Substitutions in a nanobody designed against a DUF4440 domain-containing protein

The starting design is a 118-residue nanobody (VHH) with no reliably predicted position on its target, a DUF4440 domain-containing protein from Pseudomonadota. All structures and binding outcomes described here are computed, not measured.

Target sequence: MATSIHGNQTMNETDEVLAVAGRRATAMMAADVEGVALLLDERCVYTHSSGLTDTKESYIAALRKQAYIYHAVETVAVEHAVIIGHLVILNSVMRVSMTVKATGTSVDRKIKVTEMWVRDQEGPGWKLLISHSTNLA

Starting nanobody: QVQLVESGGGLVRPGGSLRLSCAASGSISGLNIVGWYRQAPGKQRELVARIIYETLAQYADSVKGRFTISRDNAKNAVYLQMNSLKPEDTAVYYCNARNVYDPKLNYWGQGTQVTVSS

Here is the predicted structure of the unmutated complex.
Amino acid sequence: MATSIHGNQTMNETDEVLAVAGRRATAMMAADVEGVALLLDERCVYTHSSGLTDTKESYIAALRKQAYIYHAVETVAVEHAVIIGHLVILNSVMRVSMTVKATGTSVDRKIKVTEMWVRDQEGPGWKLLISHSTNLA
Amino acid sequence: QVQLVESGGGLVRPGGSLRLSCAASGSISGLNIVGWYRQAPGKQRELVARIIYETLAQYADSVKGRFTISRDNAKNAVYLQMNSLKPEDTAVYYCNARNVYDPKLNYWGQGTQVTVSS
Repeated sequence: MATSIHGNQTMNETDEVLAVAGRRATAMMAADVEGVALLLDERCVYTHSSGLTDTKESYIAALRKQAYIYHAVETVAVEHAVIIGHLVILNSVMRVSMTVKATGTSVDRKIKVTEMWVRDQEGPGWKLLISHSTNLA
Repeated sequence: QVQLVESGGGLVRPGGSLRLSCAASGSISGLNIVGWYRQAPGKQRELVARIIYETLAQYADSVKGRFTISRDNAKNAVYLQMNSLKPEDTAVYYCNARNVYDPKLNYWGQGTQVTVSS
């Protein structure tokens, strides 16, 4: 059967990417490292608000090695969404709350994040290609 | 449980304006997508305009530049200002408020008729 008019009316590239971004946040809060890995493009470049830049491999390795406890990874606002061909670019304000297990240090901050999501070539899904975060004052 | 009630529909001449209102029975602040859909007789319901996470507005190509969506969380209300109305805008207009992550948090109004005719 052709796709349902009701299902397809609520599904578009922005909705799909917002949902995938939410699944990544949920996986981070659940410490589901493999769930995070499935949502990253092999070419992923991940720049943290500290200025540290990871590849997919080094980011996932850091997640496996670090005893971070994520309490919140939440979208506060989506300020821009730009669709260019097979890319969706989100510019959002997010709240991140976490505890570094080894030191007991807590972090709770708002960040501005630009994410570039690319359409998965092997299916209808999306993979994170670029994440770039800046601290907010 | 949130209930949505639309108002402001009616009959208007081409080129005219209408302002639709959607009143919510409770807080919509946790509903991160709010919007307006429309359905003409014999056609599929289609997105007209929506606000994502209170800041990003999106519009169907057919209404860009003519319609403006807005949201007032203090009043638990969503609005659609419709200018330069055309006969093609004739439809039942539905308010929707939902959460993108939890499909159980998806609420629809009963609709309000908009008729654009000479």

Residues are numbered sequentially along each chain, not by an antibody scheme. Substitutions are always in the nanobody, and each mutant is compared with the parent, the best design up to that point.

Arg98Met, in CDR3, is computed to be unfavorable. It replaces a positive charge with a flexible nonpolar chain, but neither version docks convincingly, so contacts cannot explain the difference. The starting design remains the parent.

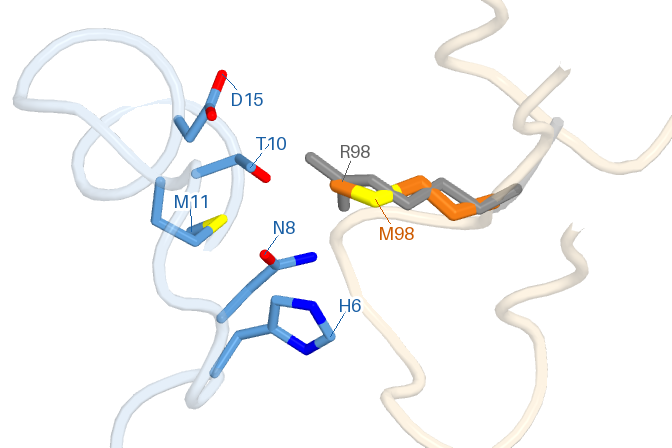
Arg98Met near target Met11 and Asp15, with the old side chain in gray, the new one in orange and target residues in blue. These views use one predicted model apiece and draw its polar contacts as dashes; the discussion ignores those that don't recur across predictions.

Tyr53Arg in CDR2, combined with Val100Asp in CDR3, is predicted to impair binding. Two uncharged side chains become charged, and the nanobody still has no defined site from which to infer a cause. Neither substitution is kept.

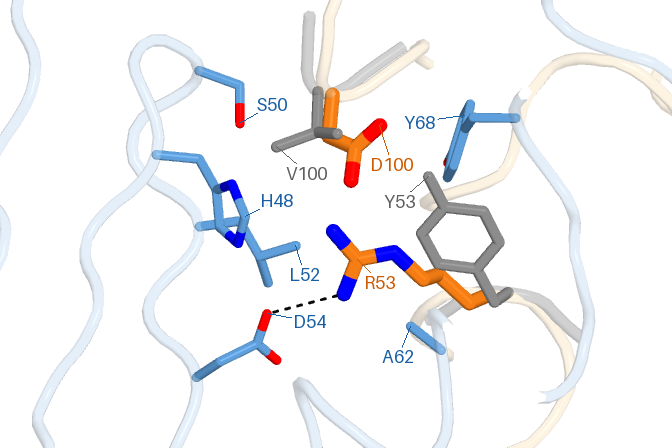
Tyr53Arg and Val100Asp, with the parent superimposed on the mutant's pose, near target His48, Ser50, Leu52 and Asp54.

Tyr53Phe is predicted to improve binding greatly. With only a hydroxyl removed, the nanobody adopts a defined pose in which the CDR2 ring lies against Thr75, Ala77 and Val78 on a target strand. This largely nonpolar patch plausibly suits a side chain that has no polar group to bury. The mutant becomes the parent.

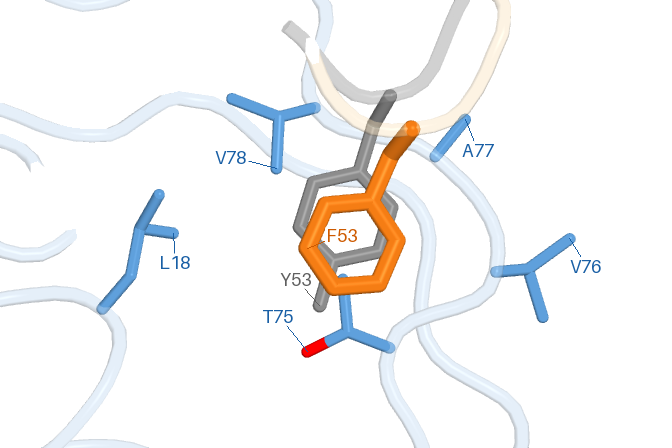
Tyr53Phe beside target Leu18, Thr75, Ala77 and Val78.

Phe53Ile with Tyr101Thr is predicted to destabilize the complex severely. In the parent, Phe53 covers the strand patch, while Tyr101 of CDR3 rests on Ala19 and Gly22 of a target helix, whose small size lets a flat ring approach closely. With both rings replaced by smaller, branched side chains, the defined pose is lost. Either change could be responsible, and both are discarded.

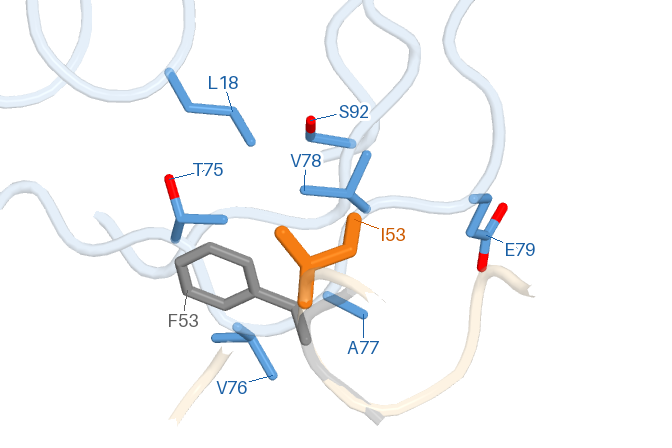
Phe53Ile, superimposed on the parent's pose, beside target Leu18, Thr75, Ala77 and Val78.

The Arg98Leu, Tyr101Leu mutant is inferior by the score. Arg98 forms a salt bridge with target Asp15, whereas Leu98 only grazes target Gln9, and the nanobody is repositioned. Leu101 still meets target Ala19 and Gly22. The lost charge pair is thus the more evident cause, though it is not tested separately. The parent is retained.

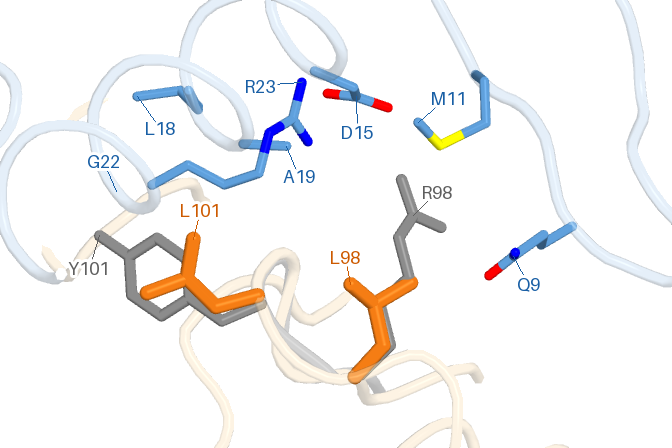
Tyr101Leu and Arg98Leu with target Gln9, Asp15, Ala19 and Gly22.

Together, Arg50Asn, Thr55Ile and Val100Ile are computed to be highly unfavorable. In the parent's CDR2, Arg50 lies along target Met11 and pairs with Asp15, while Thr55 contacts target Ala77 and hydrogen-bonds to the Val78 backbone. Val100 sits against target Asp15 and Leu18. Asparagine lacks the charge and isoleucine the hydroxyl for those polar bonds, which may explain why the mutant has no dependable placement. None of the substitutions is kept.

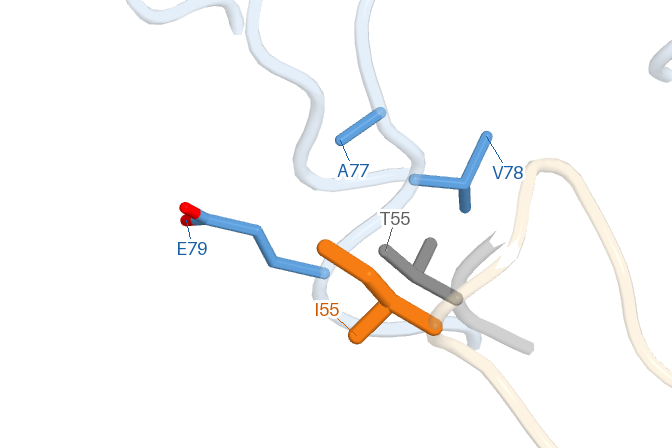
Thr55Ile beside target Ala77, Val78 and Glu79.

Ile52Val paired with Tyr101Trp is predicted to impair binding. Ile52 of CDR2 nestles against target Leu18 and Val78, which the shorter valine scarcely reaches. Trp101 keeps the contact with target Ala19 and Gly22 and adds a hydrogen bond to the Leu18 backbone. Looser hydrophobic packing may outweigh that bond, or the larger ring may carry its own cost. The parent stands.

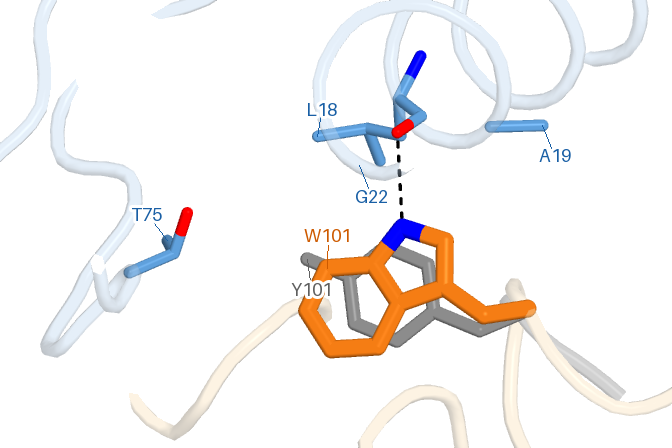
Tyr101Trp against target Leu18, Ala19 and Gly22.

Ile33Pro with Leu56Ile is far inferior by the score. Ile33 of CDR1 only brushes target Asp15, but Leu56 of CDR2 forms a main-chain hydrogen bond with target Val78 and fits against Val78, His80 and Ala81. The mutant no longer docks in a defined way. Proline may distort the nanobody's backbone, or branching close to the main chain at position 56 may spoil the fit. The pair is dropped.

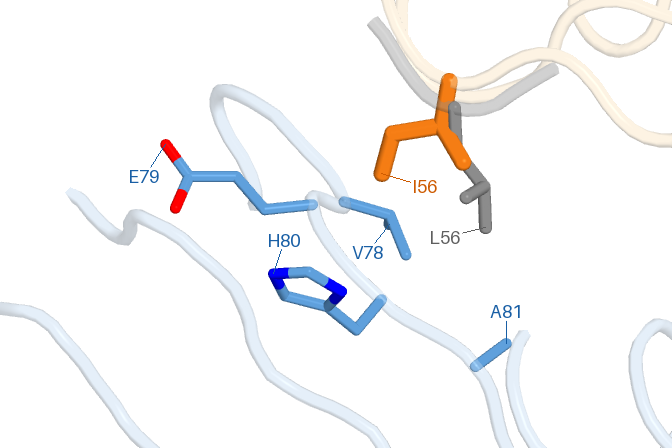
Leu56Ile, superimposed on the parent's pose, beside target Val78, His80 and Ala81.

Combining Ile33Thr and Thr55Phe is predicted to destabilize the complex strongly. Phenylalanine cannot reproduce the hydrogen bond from Thr55 to the target Val78 backbone, and the pose becomes uncertain. Although Ile33 makes little target contact, it could support the neighboring loops, so the loss cannot be assigned to position 55 alone. The parent is unchanged.

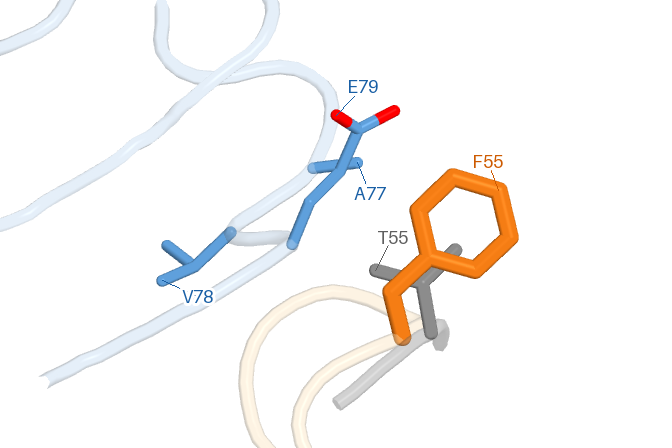
Thr55Phe beside target Ala77, Val78 and Glu79.

Arg50Leu is computed to be unfavorable. Arginine offers an aliphatic stem to target Met11 and a charged tip to Asp15, whereas leucine makes no persistent contact. As the nanobody moves, Val100 gains contact with target Ala19, but Thr55 leaves target Ala77 and Leu56 loses its main-chain bond to target Val78. Arg50 therefore appears to anchor the helix while helping to hold CDR2 against the strand, and it is retained.

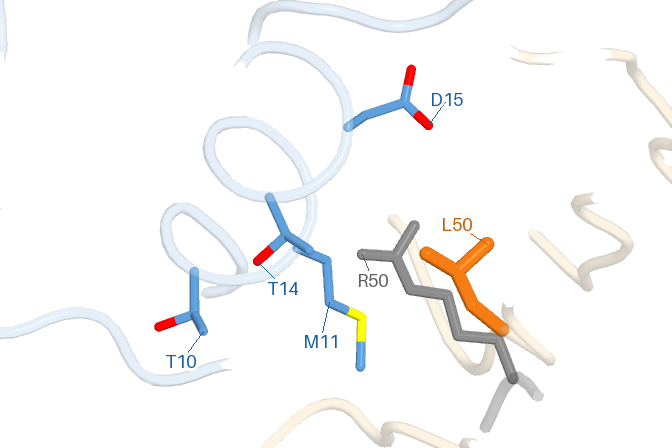
Arg50Leu facing target Met11, Thr14 and Asp15.

Phe53Asn with Gln58Ser is predicted to impair binding severely. A polar amide replaces the ring on target Thr75, Ala77 and Val78, and Gln58 of CDR2, which lightly touches target Thr14 and Ala81, is shortened. No reliable pose remains. Loss of nonpolar cover on the strand is the likelier cause, though the changes are not separated. Neither is carried forward.

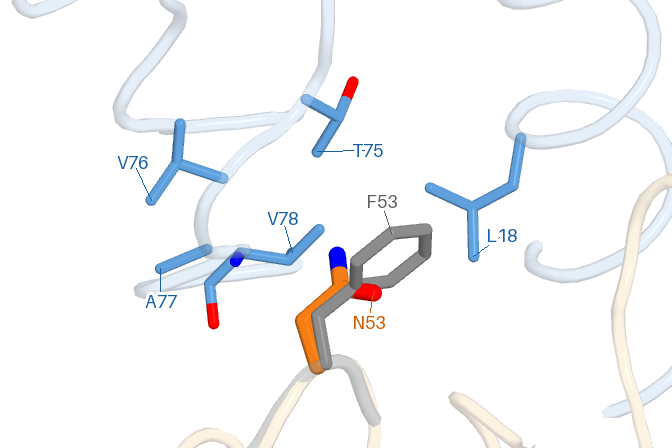
Phe53Asn, superimposed on the parent's pose, beside target Thr75, Ala77 and Val78.

Thr55Arg with Ala57Ile is predicted to stabilize the complex. Arg55 gives up threonine's hydrogen bond to target Val78 but stays against Ala77 and reaches Glu79 to form a salt bridge. Neither alanine nor isoleucine at CDR2 position 57 engages the target consistently here. In the adjusted pose, Phe53 gains a main-chain hydrogen bond with target Val78, while Ile52 loses contact with that residue. The new charge pair is a plausible source of the gain, and both substitutions pass into the new parent.

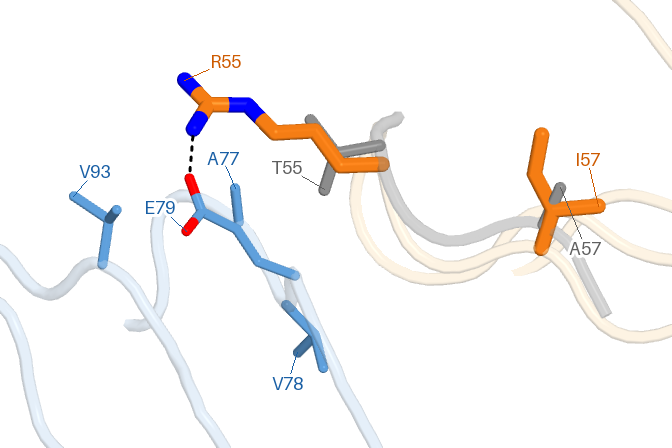
Thr55Arg and Ala57Ile near target Ala77, Val78 and Glu79.

Phe53Val is computed to be roughly neutral. Valine no longer reaches target Leu18, but it preserves the contacts with Thr75, Ala77 and Val78 and the main-chain bond to Val78. The nanobody resettles, bringing its Glu54 against target Ala77. In this background, position 53 seems to need nonpolar surface more than an aromatic ring, which also cautions against blaming isoleucine alone for the earlier Phe53Ile, Tyr101Thr result. The parent keeps Phe53.

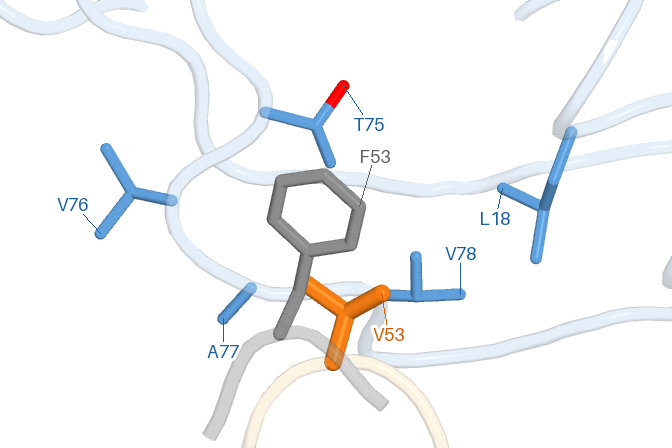
Phe53Val beside target Leu18, Thr75, Ala77 and Val78.

The Glu54Met, Tyr101Trp mutant is far inferior by the score. Glu54 of CDR2 has only a marginal contact with target Val76, which methionine does not maintain. Trp101 again covers target Ala19 and Gly22 and bonds to the Leu18 backbone, while Val100 loses contact with target Leu18. These modest changes do not readily explain so large a decline. Both Trp101 mutants fare worse than their parents, though each carries another substitution. The pair is not kept.

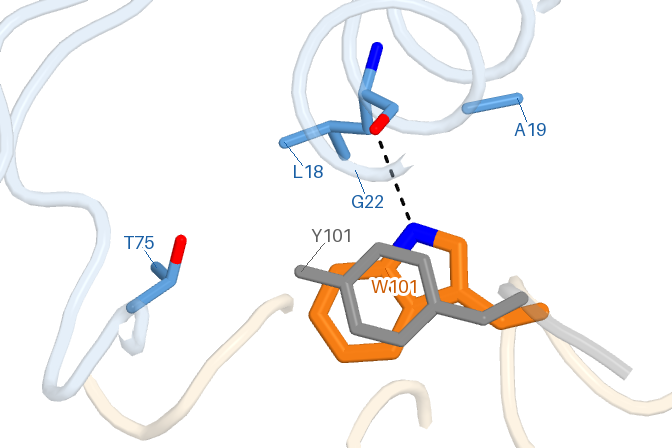
Tyr101Trp with target Leu18, Ala19, Gly22 and Thr75.

Leu56Tyr, Tyr59Leu and Arg98Lys together are predicted to improve binding. Tyr56 preserves leucine's contacts with target Val78, His80 and Ala81, including the main-chain bond, and extends to touch and hydrogen-bond with target Thr3. In CDR2, Tyr59 has no lasting target contact, whereas Leu59 meets target Ala2 and pairs its backbone with Thr3 and Ile5, as adjacent strands do in a sheet. Lys98 maintains the salt bridge to target Asp15, and framework Tyr37 now contacts target Met11. Recruiting the target's N-terminal strand probably underlies the gain, although no single substitution can be credited. This mutant becomes the parent.

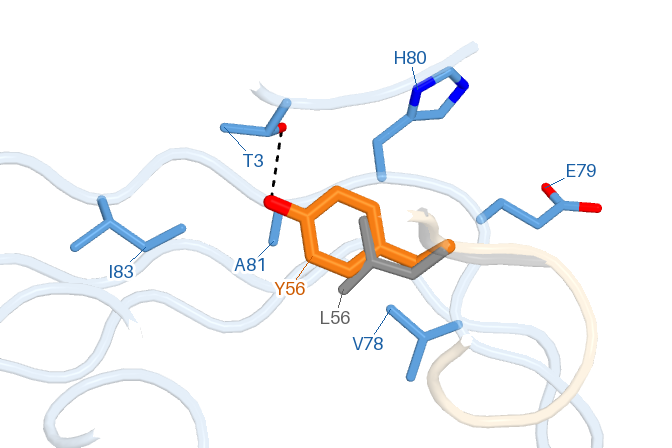
Leu56Tyr among target Thr3, Val78, His80 and Ala81.

Arg55Thr, a reversion, is computed to be unfavorable. Threonine recovers its hydrogen bond to the target Val78 backbone but forfeits the Glu79 salt bridge and the Ala77 contact. Ile52 regains target Val78, and Tyr56 gains contact with target Glu79 and a hydrogen bond to the Ala81 backbone. However, both Phe53 and Tyr56 lose their main-chain bonds to target Val78. Because Ile57 is still present, this comparison isolates a contribution from Arg55, which may both pair with the acid and keep CDR2 aligned on the strand. Arg55 stays.

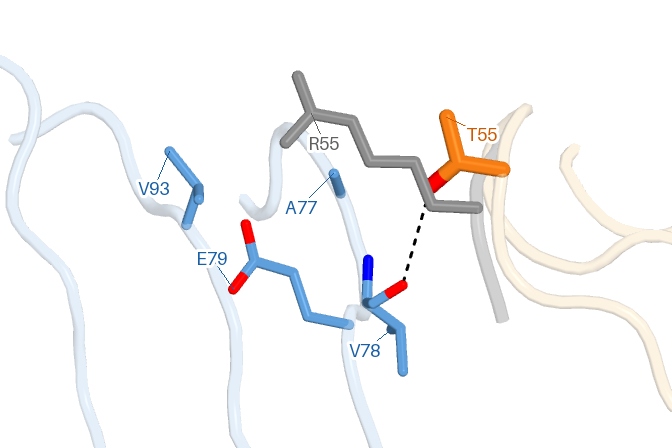
Arg55Thr beside target Ala77, Val78 and Glu79.

The best design overall carries Tyr53Phe, Thr55Arg, Leu56Tyr, Ala57Ile, Tyr59Leu and Arg98Lys. It is predicted to bind far better than the starting design, and its interface is modelled with confidence.

Final nanobody: QVQLVESGGGLVRPGGSLRLSCAASGSISGLNIVGWYRQAPGKQRELVARIIFERYIQLADSVKGRFTISRDNAKNAVYLQMNSLKPEDTAVYYCNAKNVYDPKLNYWGQGTQVTVSS

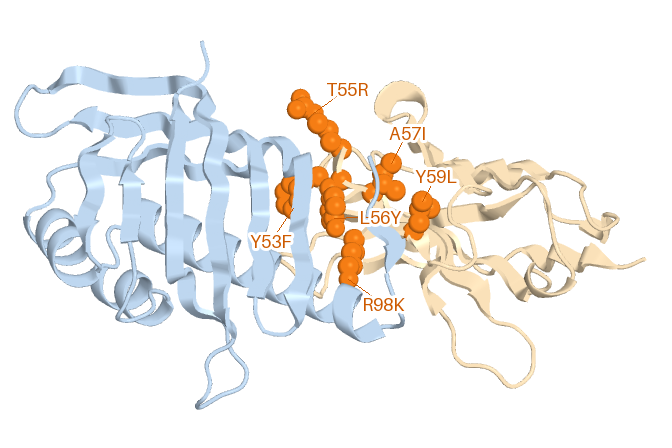
The final complex, with the target in pale blue, the nanobody in pale orange and side chains that differ from the start as orange spheres.

On this target, the predictions favor a nanobody that spans the helix and the strand around Val78 while also pairing with the N-terminal strand. At the helix, they favor positive residues facing target Asp15, with arginine at nanobody position 50 and lysine or arginine at 98. Nonpolar surface completes that side: Val100 meets target Leu18, Tyr101 lies over target Ala19 and Gly22, and framework Tyr37 and Leu47 cover target Met11.

Along the strand, the models favor a nonpolar residue at position 53, phenylalanine or valine, over target Thr75, Ala77 and Val78. Arginine at 55 complements target Glu79, and tyrosine at 56 bridges from target Val78, His80 and Ala81 to Thr3. At the target's N terminus, the backbones of nanobody Ile57, Leu59 and Asp61 pair with Thr3 and Ile5, supported by hydrogen bonds from Asp61 to target Ser4 and from Gln58 to target Thr14.

The predictions disfavor removing the positive charges that face target Asp15 and Glu79, or placing a polar group at position 53. Changes at position 33, valine at 52, methionine at 54, isoleucine at 56 and replacements of Tyr101 also warrant caution, although each is seen only in combination with another substitution.